The target is UPF0235 protein CLIBASIA_00580 from Liberibacter asiaticus: MCNVIVRLIPNAKKSGIASLEIPKDTSDTIHMKIKVTATPQKGKANKAMLAMLAKKLALSKSSLRMLSKQSSPLKIIYIDKDCKEITELLQNNDSLTL

The starting binder is a nanobody (VHH): QVQLQESGGGLVQAGGSLRLSCAASGRGFRIPVMGWYRQAPGKERELVATIVSPSYKEYADSVRGRFTIARDNAKNTVYLQMNSLNPEDTAVYYCNARAVPISTLEPYSYWGQGTQVTVSS

Here is the predicted structure of the unmutated complex.
Amino acid sequence: MCNVIVRLIPNAKKSGIASLEIPKDTSDTIHMKIKVTATPQKGKANKAMLAMLAKKLALSKSSLRMLSKQSSPLKIIYIDKDCKEITELLQNNDSLTL
Amino acid sequence: QVQLQESGGGLVQAGGSLRLSCAASGRGFRIPVMGWYRQAPGKERELVATIVSPSYKEYADSVRGRFTIARDNAKNTVYLQMNSLNPEDTAVYYCNARAVPISTLEPYSYWGQGTQVTVSS
């Protein structure tokens, strides 16, 4: 299982994972910067982020749990998949910036 | 269930320091997030600090630079080092754990009973 810390950028021209960082001191946490085209209002950007992550990871929505408040500047997402599997999936597919 | 046990509160002079501790116990969950909140009389409970890992800590603006949060994952214990205390820091401090049961994956917040911190001038 993995704790994903996301800096979410709404109102972007394209959706995608802009960066991926793996902390050296832990195997249970990864950091991402995510862009979405959705606006930040009414949780639209949060919903778009979760939908995009679920799709890219081939996971059901129920495997992703947002632990942070919707208004928080950094999002804490609990994913029911090991951090190693997530990073391998994203790095081996050109799901990052290519 | 997760049970939280807080310690380290008390009375201290302005400019002094205290260290709060909170141990989490229980089986069948992971605890991705731990933190501290506080509530002064007549005020709403407010965030003080949260921690996921050494790479992710969050502080309220009012305590940034004075308070340090740390976590020992082997002991499931969160610490709050409070330096340069002033009377406005007087509150009940609550430990918080955001836990995910391994069986259901449905997250839940657990709270300690609170520990009083009183800063006299």
């Amino acid at each position: 299982m993995c704790n994903v810390i996301v800096r979410l950028i709404p109102n972007a021209k394209k959706s995608g994972i802009a960066s991926l960082e793996i902390p050296k001191d832990t195997s249970d946490t990864i950091h991402m910067k995510i862009k979405v085209t959705a606006t930040p209002q009414k949780g639209k950007a949060n919903k778009a982020m979760l939908a995009m992550l679920a799709k890219k990871l081939a996971l059901s929505k129920s495997s992703l749990r947002m632990l942070s408040k919707q208004s928080s500047p950094l999002k804490i997402i609990y994913i029911d998949k090991d951090c190693k599997e997530i990073t391998e999936l994203l790095q081996n597919n050109d799901s990052l910036t290519l | 269930q997760v049970q939280l046990q807080e310690s380290g509160g008390g009375l201290v002079q302005a400019g002094g320091s205290l260290r709060l501790s909170c141990a989490a116990s229980g089986r069948g969950f992971r605890i991705p997030v731990m933190g501290w909140y506080r509530q002064a009389p007549g005020k709403e409970r407010e965030l003080v600090a949260t921690i996921v890992s050494p790479s992710y800590k969050e502080y309220a603006d009012s305590v940034r630079g004075r308070f340090t949060i740390a976590r020992d994952n082997a002991k499931n214990t969160v610490y709050l080092q409070m330096n340069s205390l002033n009377p406005e820091d007087t509150a009940v401090y609550y430990c918080n754990a955001r836990a995910v049961p391994i069986s259901t994956l449905e997250p839940y917040s657990y709270w300690g009973q609170g520990t009083q911190v009183t800063v006299s001038s």

The site lies mostly on the target's strands, where Ile5, Ile76 and Tyr78 join the loop residues Leu67 and Leu74 in a largely hydrophobic surface. The nanobody's CDR1 and CDR2 loops rest there, while CDR3 also reaches the target's charged Arg65 and Asp80. Numbering is sequential along each chain and follows no antibody scheme. All structures and outcomes here are computed predictions, not laboratory measurements.

Each variant is built from the current lead, the best design so far, and compared with it.

Q: What does V33I do in CDR1?

A: It comes out ahead in the prediction and becomes the current lead. Like valine, isoleucine sits against the target's Leu67 and Ile76, and its extra carbon may fill that space more fully. In CDR3, Thr104 gains a backbone hydrogen bond to target Arg65, while Arg98 loses its bond to the backbone of target Leu67.

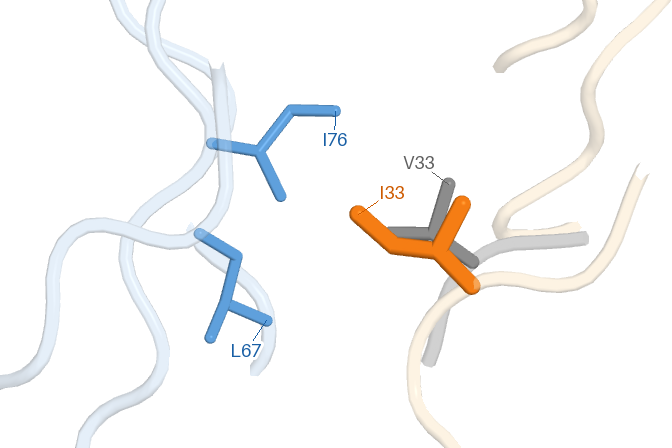
V33I beside Leu67 and Ile76, with the old side chain gray, the new one orange and target residues blue. These views use one predicted model apiece and draw its polar contacts as dashes; a bond that most other predictions lack is treated as absent in the text.

Q: How does L105F fare in CDR3?

A: The swap is predicted to be beneficial and is kept. Leucine lies against target Asp80, with a backbone hydrogen bond to Arg65. Phenylalanine preserves both and also packs against the target's Met1, Ser63, Arg65, Tyr78 and Ile79, suggesting that the broad ring fills a hollow that leucine cannot.

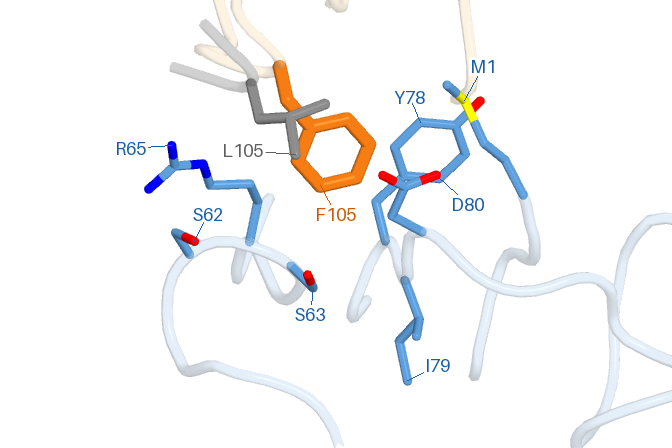
L105F among target residues Met1, Ser63, Arg65, Tyr78, Ile79 and Asp80.

Q: What about Y56T in CDR2 with E106H in CDR3?

A: This variant is far inferior by the score. Tyr56 covers the target's Ile5, Leu74 and Ile76; the smaller threonine keeps Ile5 and adds a hydrogen bond to target His31. Meanwhile, histidine only grazes target Arg65, with which Glu106 forms a salt bridge. Lost packing, lost charge pairing or both could be responsible.

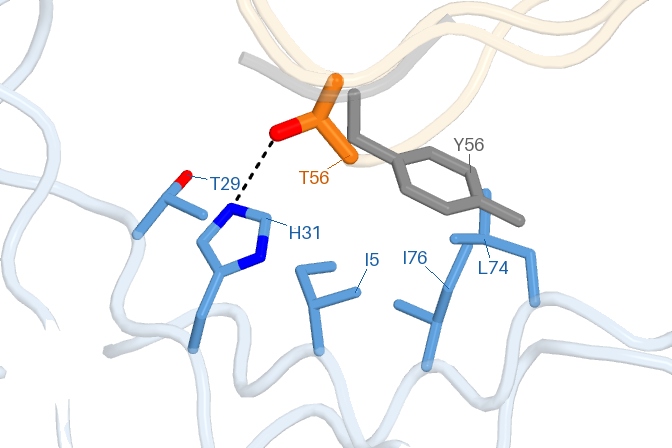
Y56T with the target's Ile5, His31, Leu74 and Ile76.

Q: What happens when CDR3 takes F105N and E106D together?

A: The pair falls far behind in the prediction. Asparagine holds the backbone hydrogen bond to target Arg65 but none of the ring's packing. Aspartate still makes the salt bridge to that arginine, so the missing ring is the likelier cause, though the swaps are not separated.

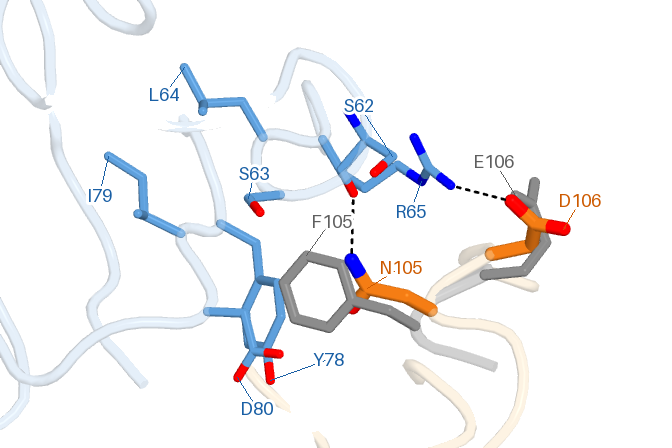
F105N and E106D near target Ser63, Arg65, Tyr78 and Asp80.

Q: How do P32S in CDR1 and F105M in CDR3 perform?

A: Together they are predicted to be deleterious. Serine trades proline's packing against target Leu67 and Tyr78 for a hydrogen bond to Asn3. Methionine retains the target's Ser63, Arg65 and Tyr78 but misses Met1, Ile79 and Asp80. Both swaps give up close packing, which the new bond apparently does not repay.

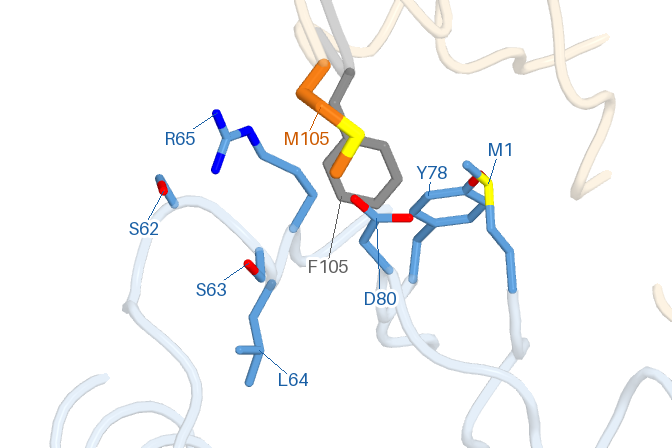
F105M with target Met1, Ser63, Arg65, Tyr78 and Asp80.

Q: And F105K by itself?

A: By the score, it is far inferior. Lysine forms a salt bridge with target Asp80 but gives up the ring's packing and the backbone hydrogen bond to target Arg65. A complementary charge seems a poor substitute for filling this space.

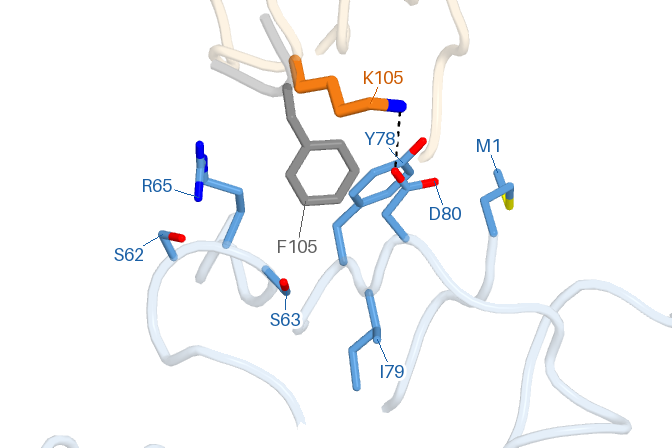
F105K alongside the target's Met1, Arg65, Tyr78 and Asp80.

Q: What comes of R30M in CDR1 plus V100L in CDR3?

A: The combination is predicted to be strongly deleterious. In the current lead, Arg30 and Val100 both lean on target Tyr78. The swaps remove a charge and enlarge a hydrophobic side chain, but the variant cannot be placed reliably on the target, so there are no new contacts to explain the result.

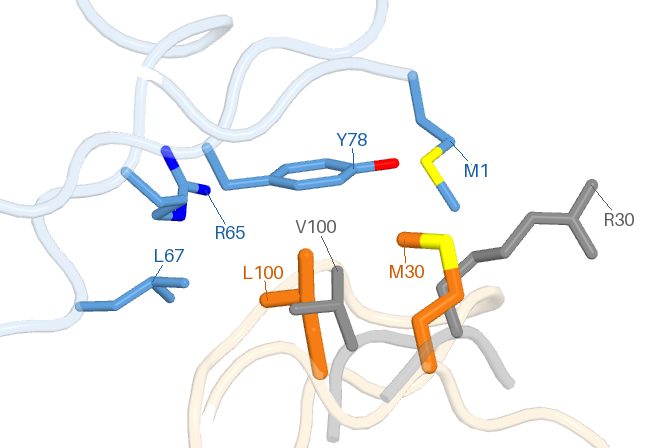
R30M and V100L with target Met1, Arg65, Leu67 and Tyr78.

Q: What is the effect of R98I and P101S, both in CDR3?

A: This variant is superior by the score, and both swaps carry forward. Isoleucine takes over arginine's contact with target Leu67, plausibly a better match for that nonpolar side chain. Neither proline nor serine at 101 makes lasting contact. Elsewhere, the binder's Val100 reaches target Leu67, its Phe105 reaches Leu64, and its Ser53 hydrogen bonds to Thr29. Neither swap can claim the gain alone.

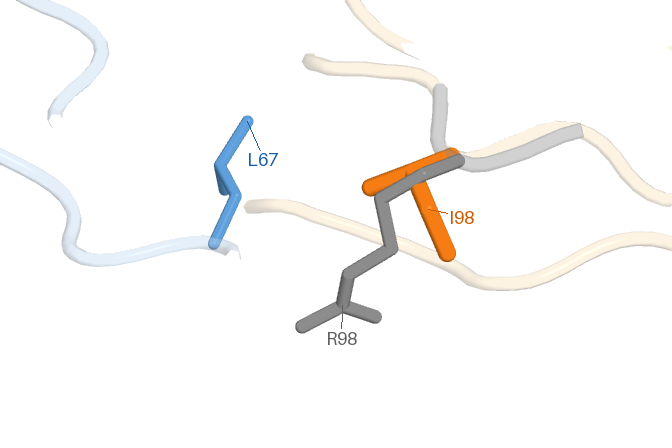
R98I next to the target's Leu67.

Q: Where do I33M in CDR1 and E106D in CDR3 leave the design?

A: It comes out behind in the prediction. Methionine keeps isoleucine's contact with target Ile76 but loses Leu67, as do the binder's Val100 and Pro107. Aspartate again preserves the salt bridge to target Arg65. Thinner coverage of Leu67 may be the cost, though the shorter acid could contribute.

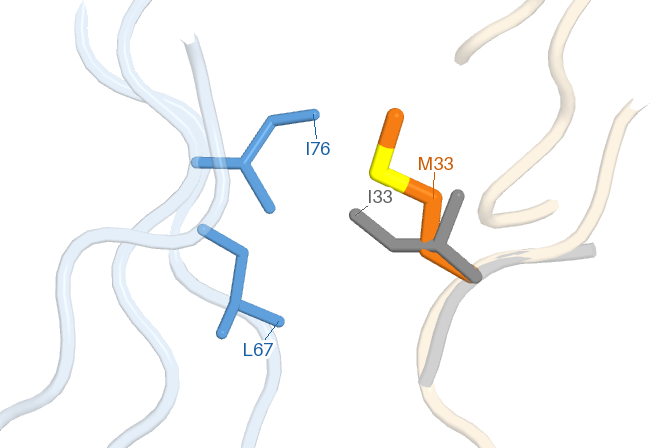
I33M beside target Leu67 and Ile76.

Q: How about S55H in CDR2 with V100I in CDR3?

A: The prediction puts this pair far behind. Histidine stays against target Pro23 but exchanges serine's hydrogen bond to His31 for bonding and packing with Asp25. Isoleucine touches target Leu67 and Tyr78 just as valine does, while the binder's Pro107 slips off Leu67. The added bulk may shift the loops, but the contacts do not clearly explain so large a drop.

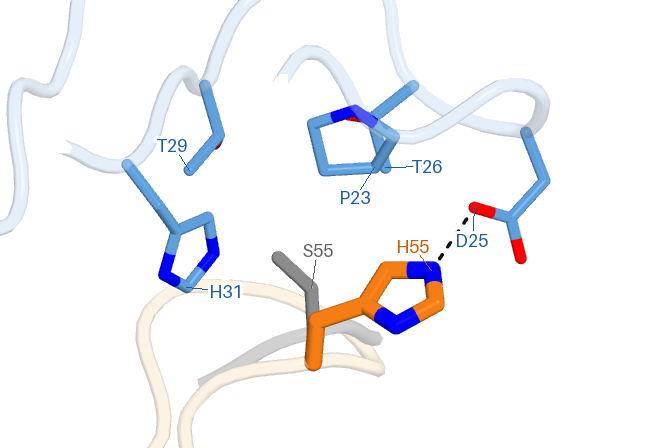
S55H near the target's Pro23, Asp25, Thr29 and His31.

Q: What follows from I33V in CDR1 together with P54K in CDR2?

A: The pair is predicted to be beneficial and gives a new current lead. The restored valine keeps target Ile76 and lets go of Leu67. Proline at 54 rests on target Asp25, whereas lysine finds no stable partner. The binder's Ser53 moves its hydrogen bond from target Thr29 to Asp28, its Val52 regains Ile5, and its Ser55 leaves Pro23 and His31.

Lysine may suit this acidic target loop, or removing proline may let CDR2 resettle. Either is an inference, since P54K is not tested alone.

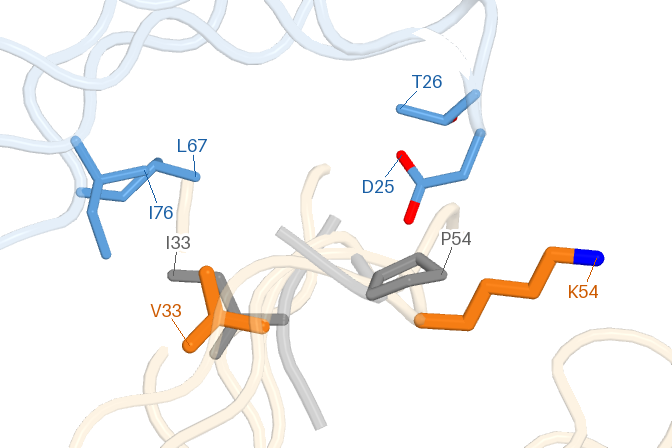
I33V and P54K with target Asp25, Thr26, Leu67 and Ile76.

Q: What does R30Y do in CDR1?

A: It is predicted to be strongly deleterious. Tyrosine keeps arginine's contact with target Met1, adds Tyr78 and hydrogen bonds to Asn3. However, the binder's Pro32 loses target Tyr78, and its Phe105 loses Met1 and Ile79. The new ring seems to win its contacts at its neighbors' expense.

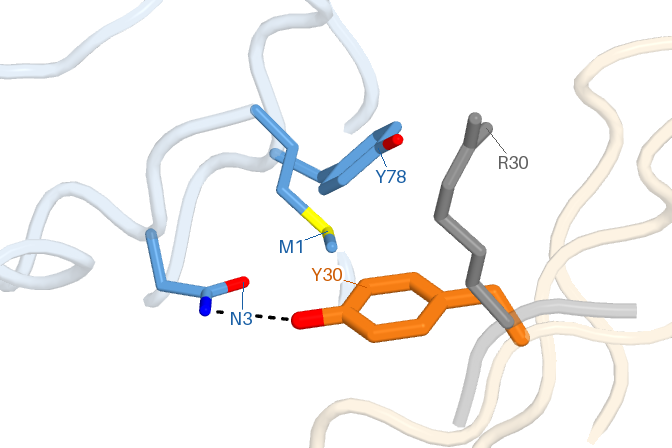
R30Y among the target's Met1, Asn3 and Tyr78.

Q: How do V33L in CDR1 and P107L in CDR3 fare?

A: The variant is inferior by the score. Leu33 touches target Leu67 as well as Ile76, and Leu107 keeps proline's partners, target Arg65 and Leu67. These contacts do not explain the decline. One possibility is that proline's rigidity helps hold CDR3 in shape.

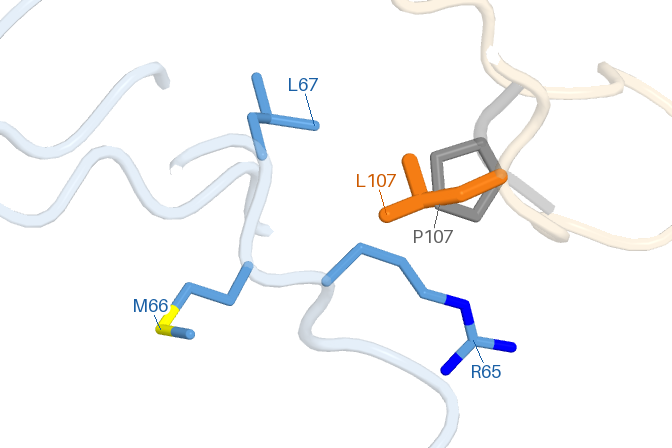
P107L beside target Arg65, Met66 and Leu67.

Q: What about P107Q alone?

A: It comes out behind in the prediction. Glutamine remains on target Leu67 but loses proline's contact with Arg65, while the binder's Val33 picks up Leu67. Both replacements tried at 107 fit the idea that a compact, rigid ring suits this spot.

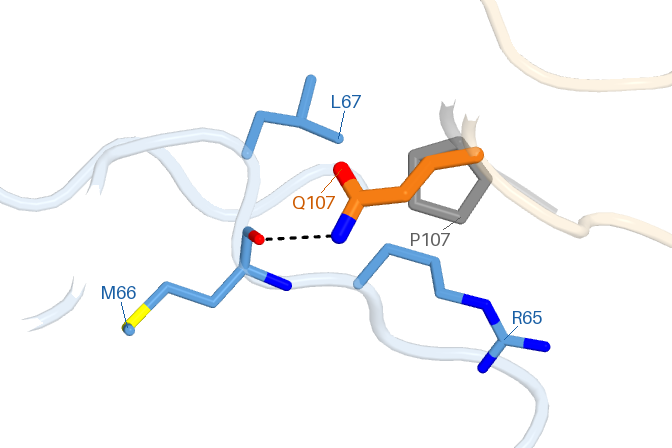
P107Q with the target's Arg65, Met66 and Leu67.

Q: What is the result of V52I in CDR2?

A: The swap is predicted to be deleterious. Both side chains meet the target's Asn3, Ile5 and Ile76, so the contacts offer no explanation. Valine may already fill the available room.

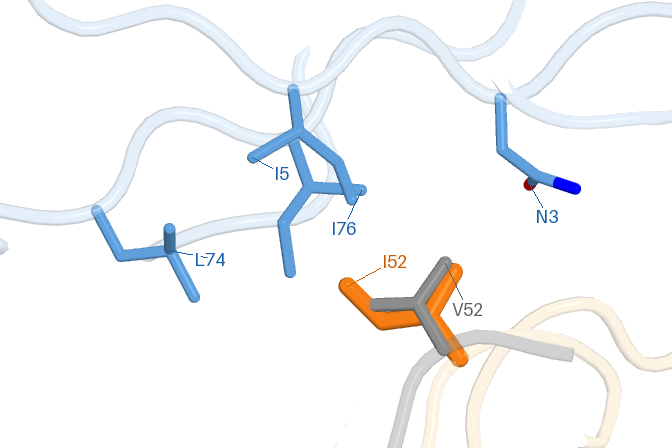
V52I near target Asn3, Ile5, Leu74 and Ile76.

Q: How does F105H perform in CDR3?

A: It lands far behind in the prediction. Histidine keeps the backbone hydrogen bond to target Arg65 and both touches and hydrogen bonds to Asp80, but the rest of phenylalanine's packing disappears. A smaller, more polar ring appears unable to do the same job.

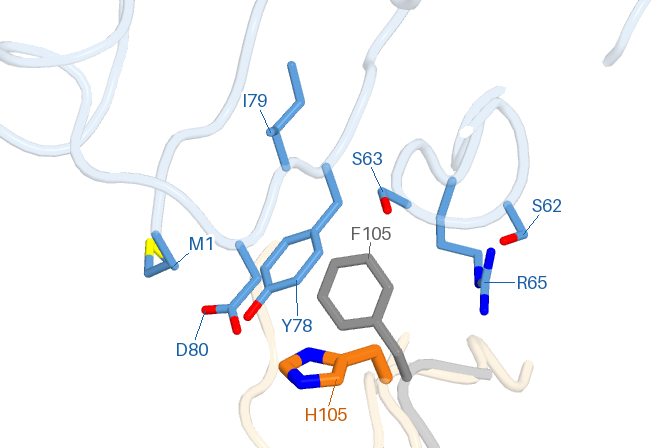
F105H among target Met1, Ser63, Arg65, Tyr78, Ile79 and Asp80.

Q: What happens with P32M and V33K, side by side in CDR1?

A: This variant is far inferior by the score. In the current lead, Pro32 covers target Leu67 and Tyr78, and Val33 meets target Ile76. The variant has no dependable modelled arrangement on the target. A charge facing hydrophobic surface and the loss of proline's stiffness are both plausible causes.

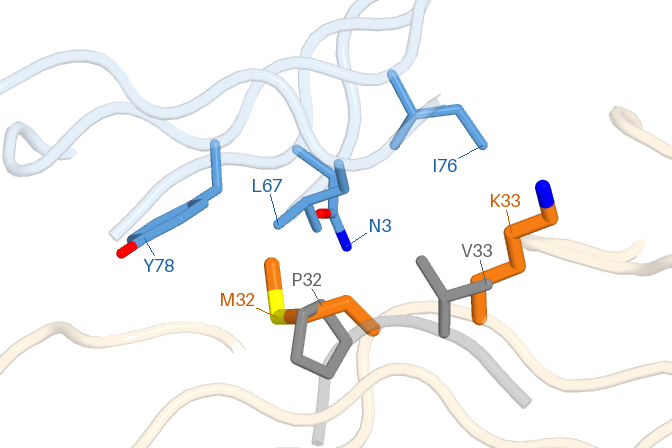
P32M and V33K with the target's Asn3, Leu67, Ile76 and Tyr78.

Q: What do V52W in CDR2 and E106Q in CDR3 do?

A: They are predicted to be strongly deleterious as a pair. Where this variant sits is uncertain, so only the old contacts offer clues. Tryptophan may be too large for valine's place against target Asn3, Ile5 and Ile76, and neutral glutamine cannot reproduce the salt bridge to target Arg65.

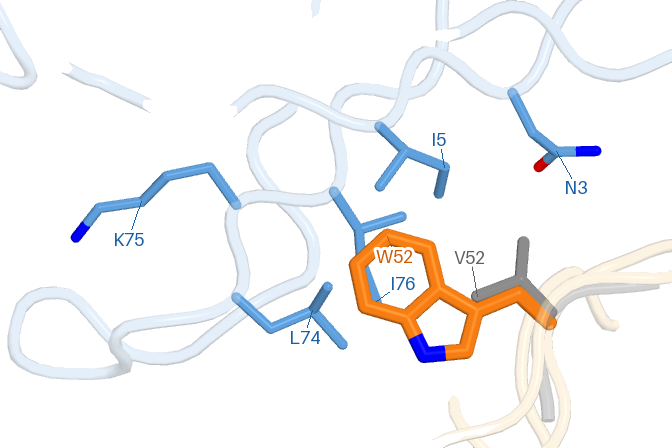
V52W, laid onto the earlier design's pose, with target Asn3, Ile5, Leu74 and Ile76.

The best design overall is the variant produced by I33V and P54K: QVQLQESGGGLVQAGGSLRLSCAASGRGFRIPVMGWYRQAPGKERELVATIVSKSYKEYADSVRGRFTIARDNAKNTVYLQMNSLNPEDTAVYYCNAIAVSISTFEPYSYWGQGTQVTVSS

It differs from the start by P54K, R98I, P101S and L105F, with position 33 back at valine. It comes out far ahead of the starting nanobody in the prediction, and its interface is modelled with confidence.

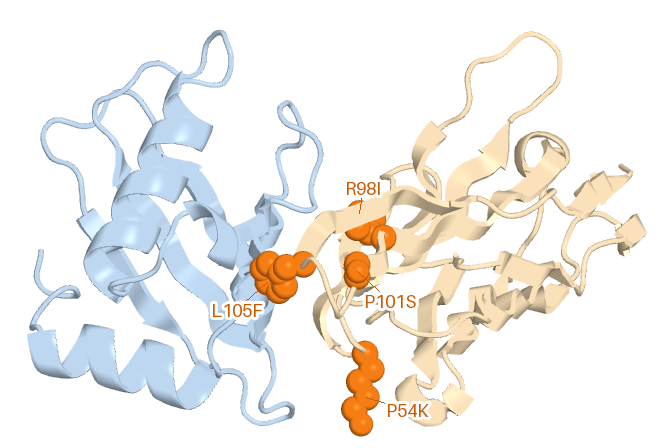
The whole final complex, with the target pale blue, the binder pale orange and side chains that differ from the start as orange spheres.

For this target, the predictions most clearly favor phenylalanine at binder position 105, packed among the target's Met1, Ser63 to Arg65 and Tyr78 to Asp80, with a backbone hydrogen bond to Arg65. Beside it, they favor Glu106 pairing with that arginine and Pro107 resting against it, although position 106 is only ever changed alongside another.

On the hydrophobic surface, they favor modestly sized nonpolar side chains: the binder's Pro32, Ile98 and Val100 over target Leu67 and Tyr78, and its Val33 and Val52 against target Ile76. Isoleucine also serves at 33. The binder's Tyr56 covers target Ile5, His31 and Leu74, its Arg30 lies against Met1, and its Ser53 hydrogen bonds to Asp28, with Lys54 next door.

The predictions argue against polar or charged replacements at 105, extra bulk at 52, tyrosine at 30 and giving up Pro107. Paired swaps suggest similar caution about replacing Pro32, shrinking Tyr56, enlarging Val100 or putting a charge at 33. Above all, they discourage trading broad hydrophobic packing for a new hydrogen bond or salt bridge.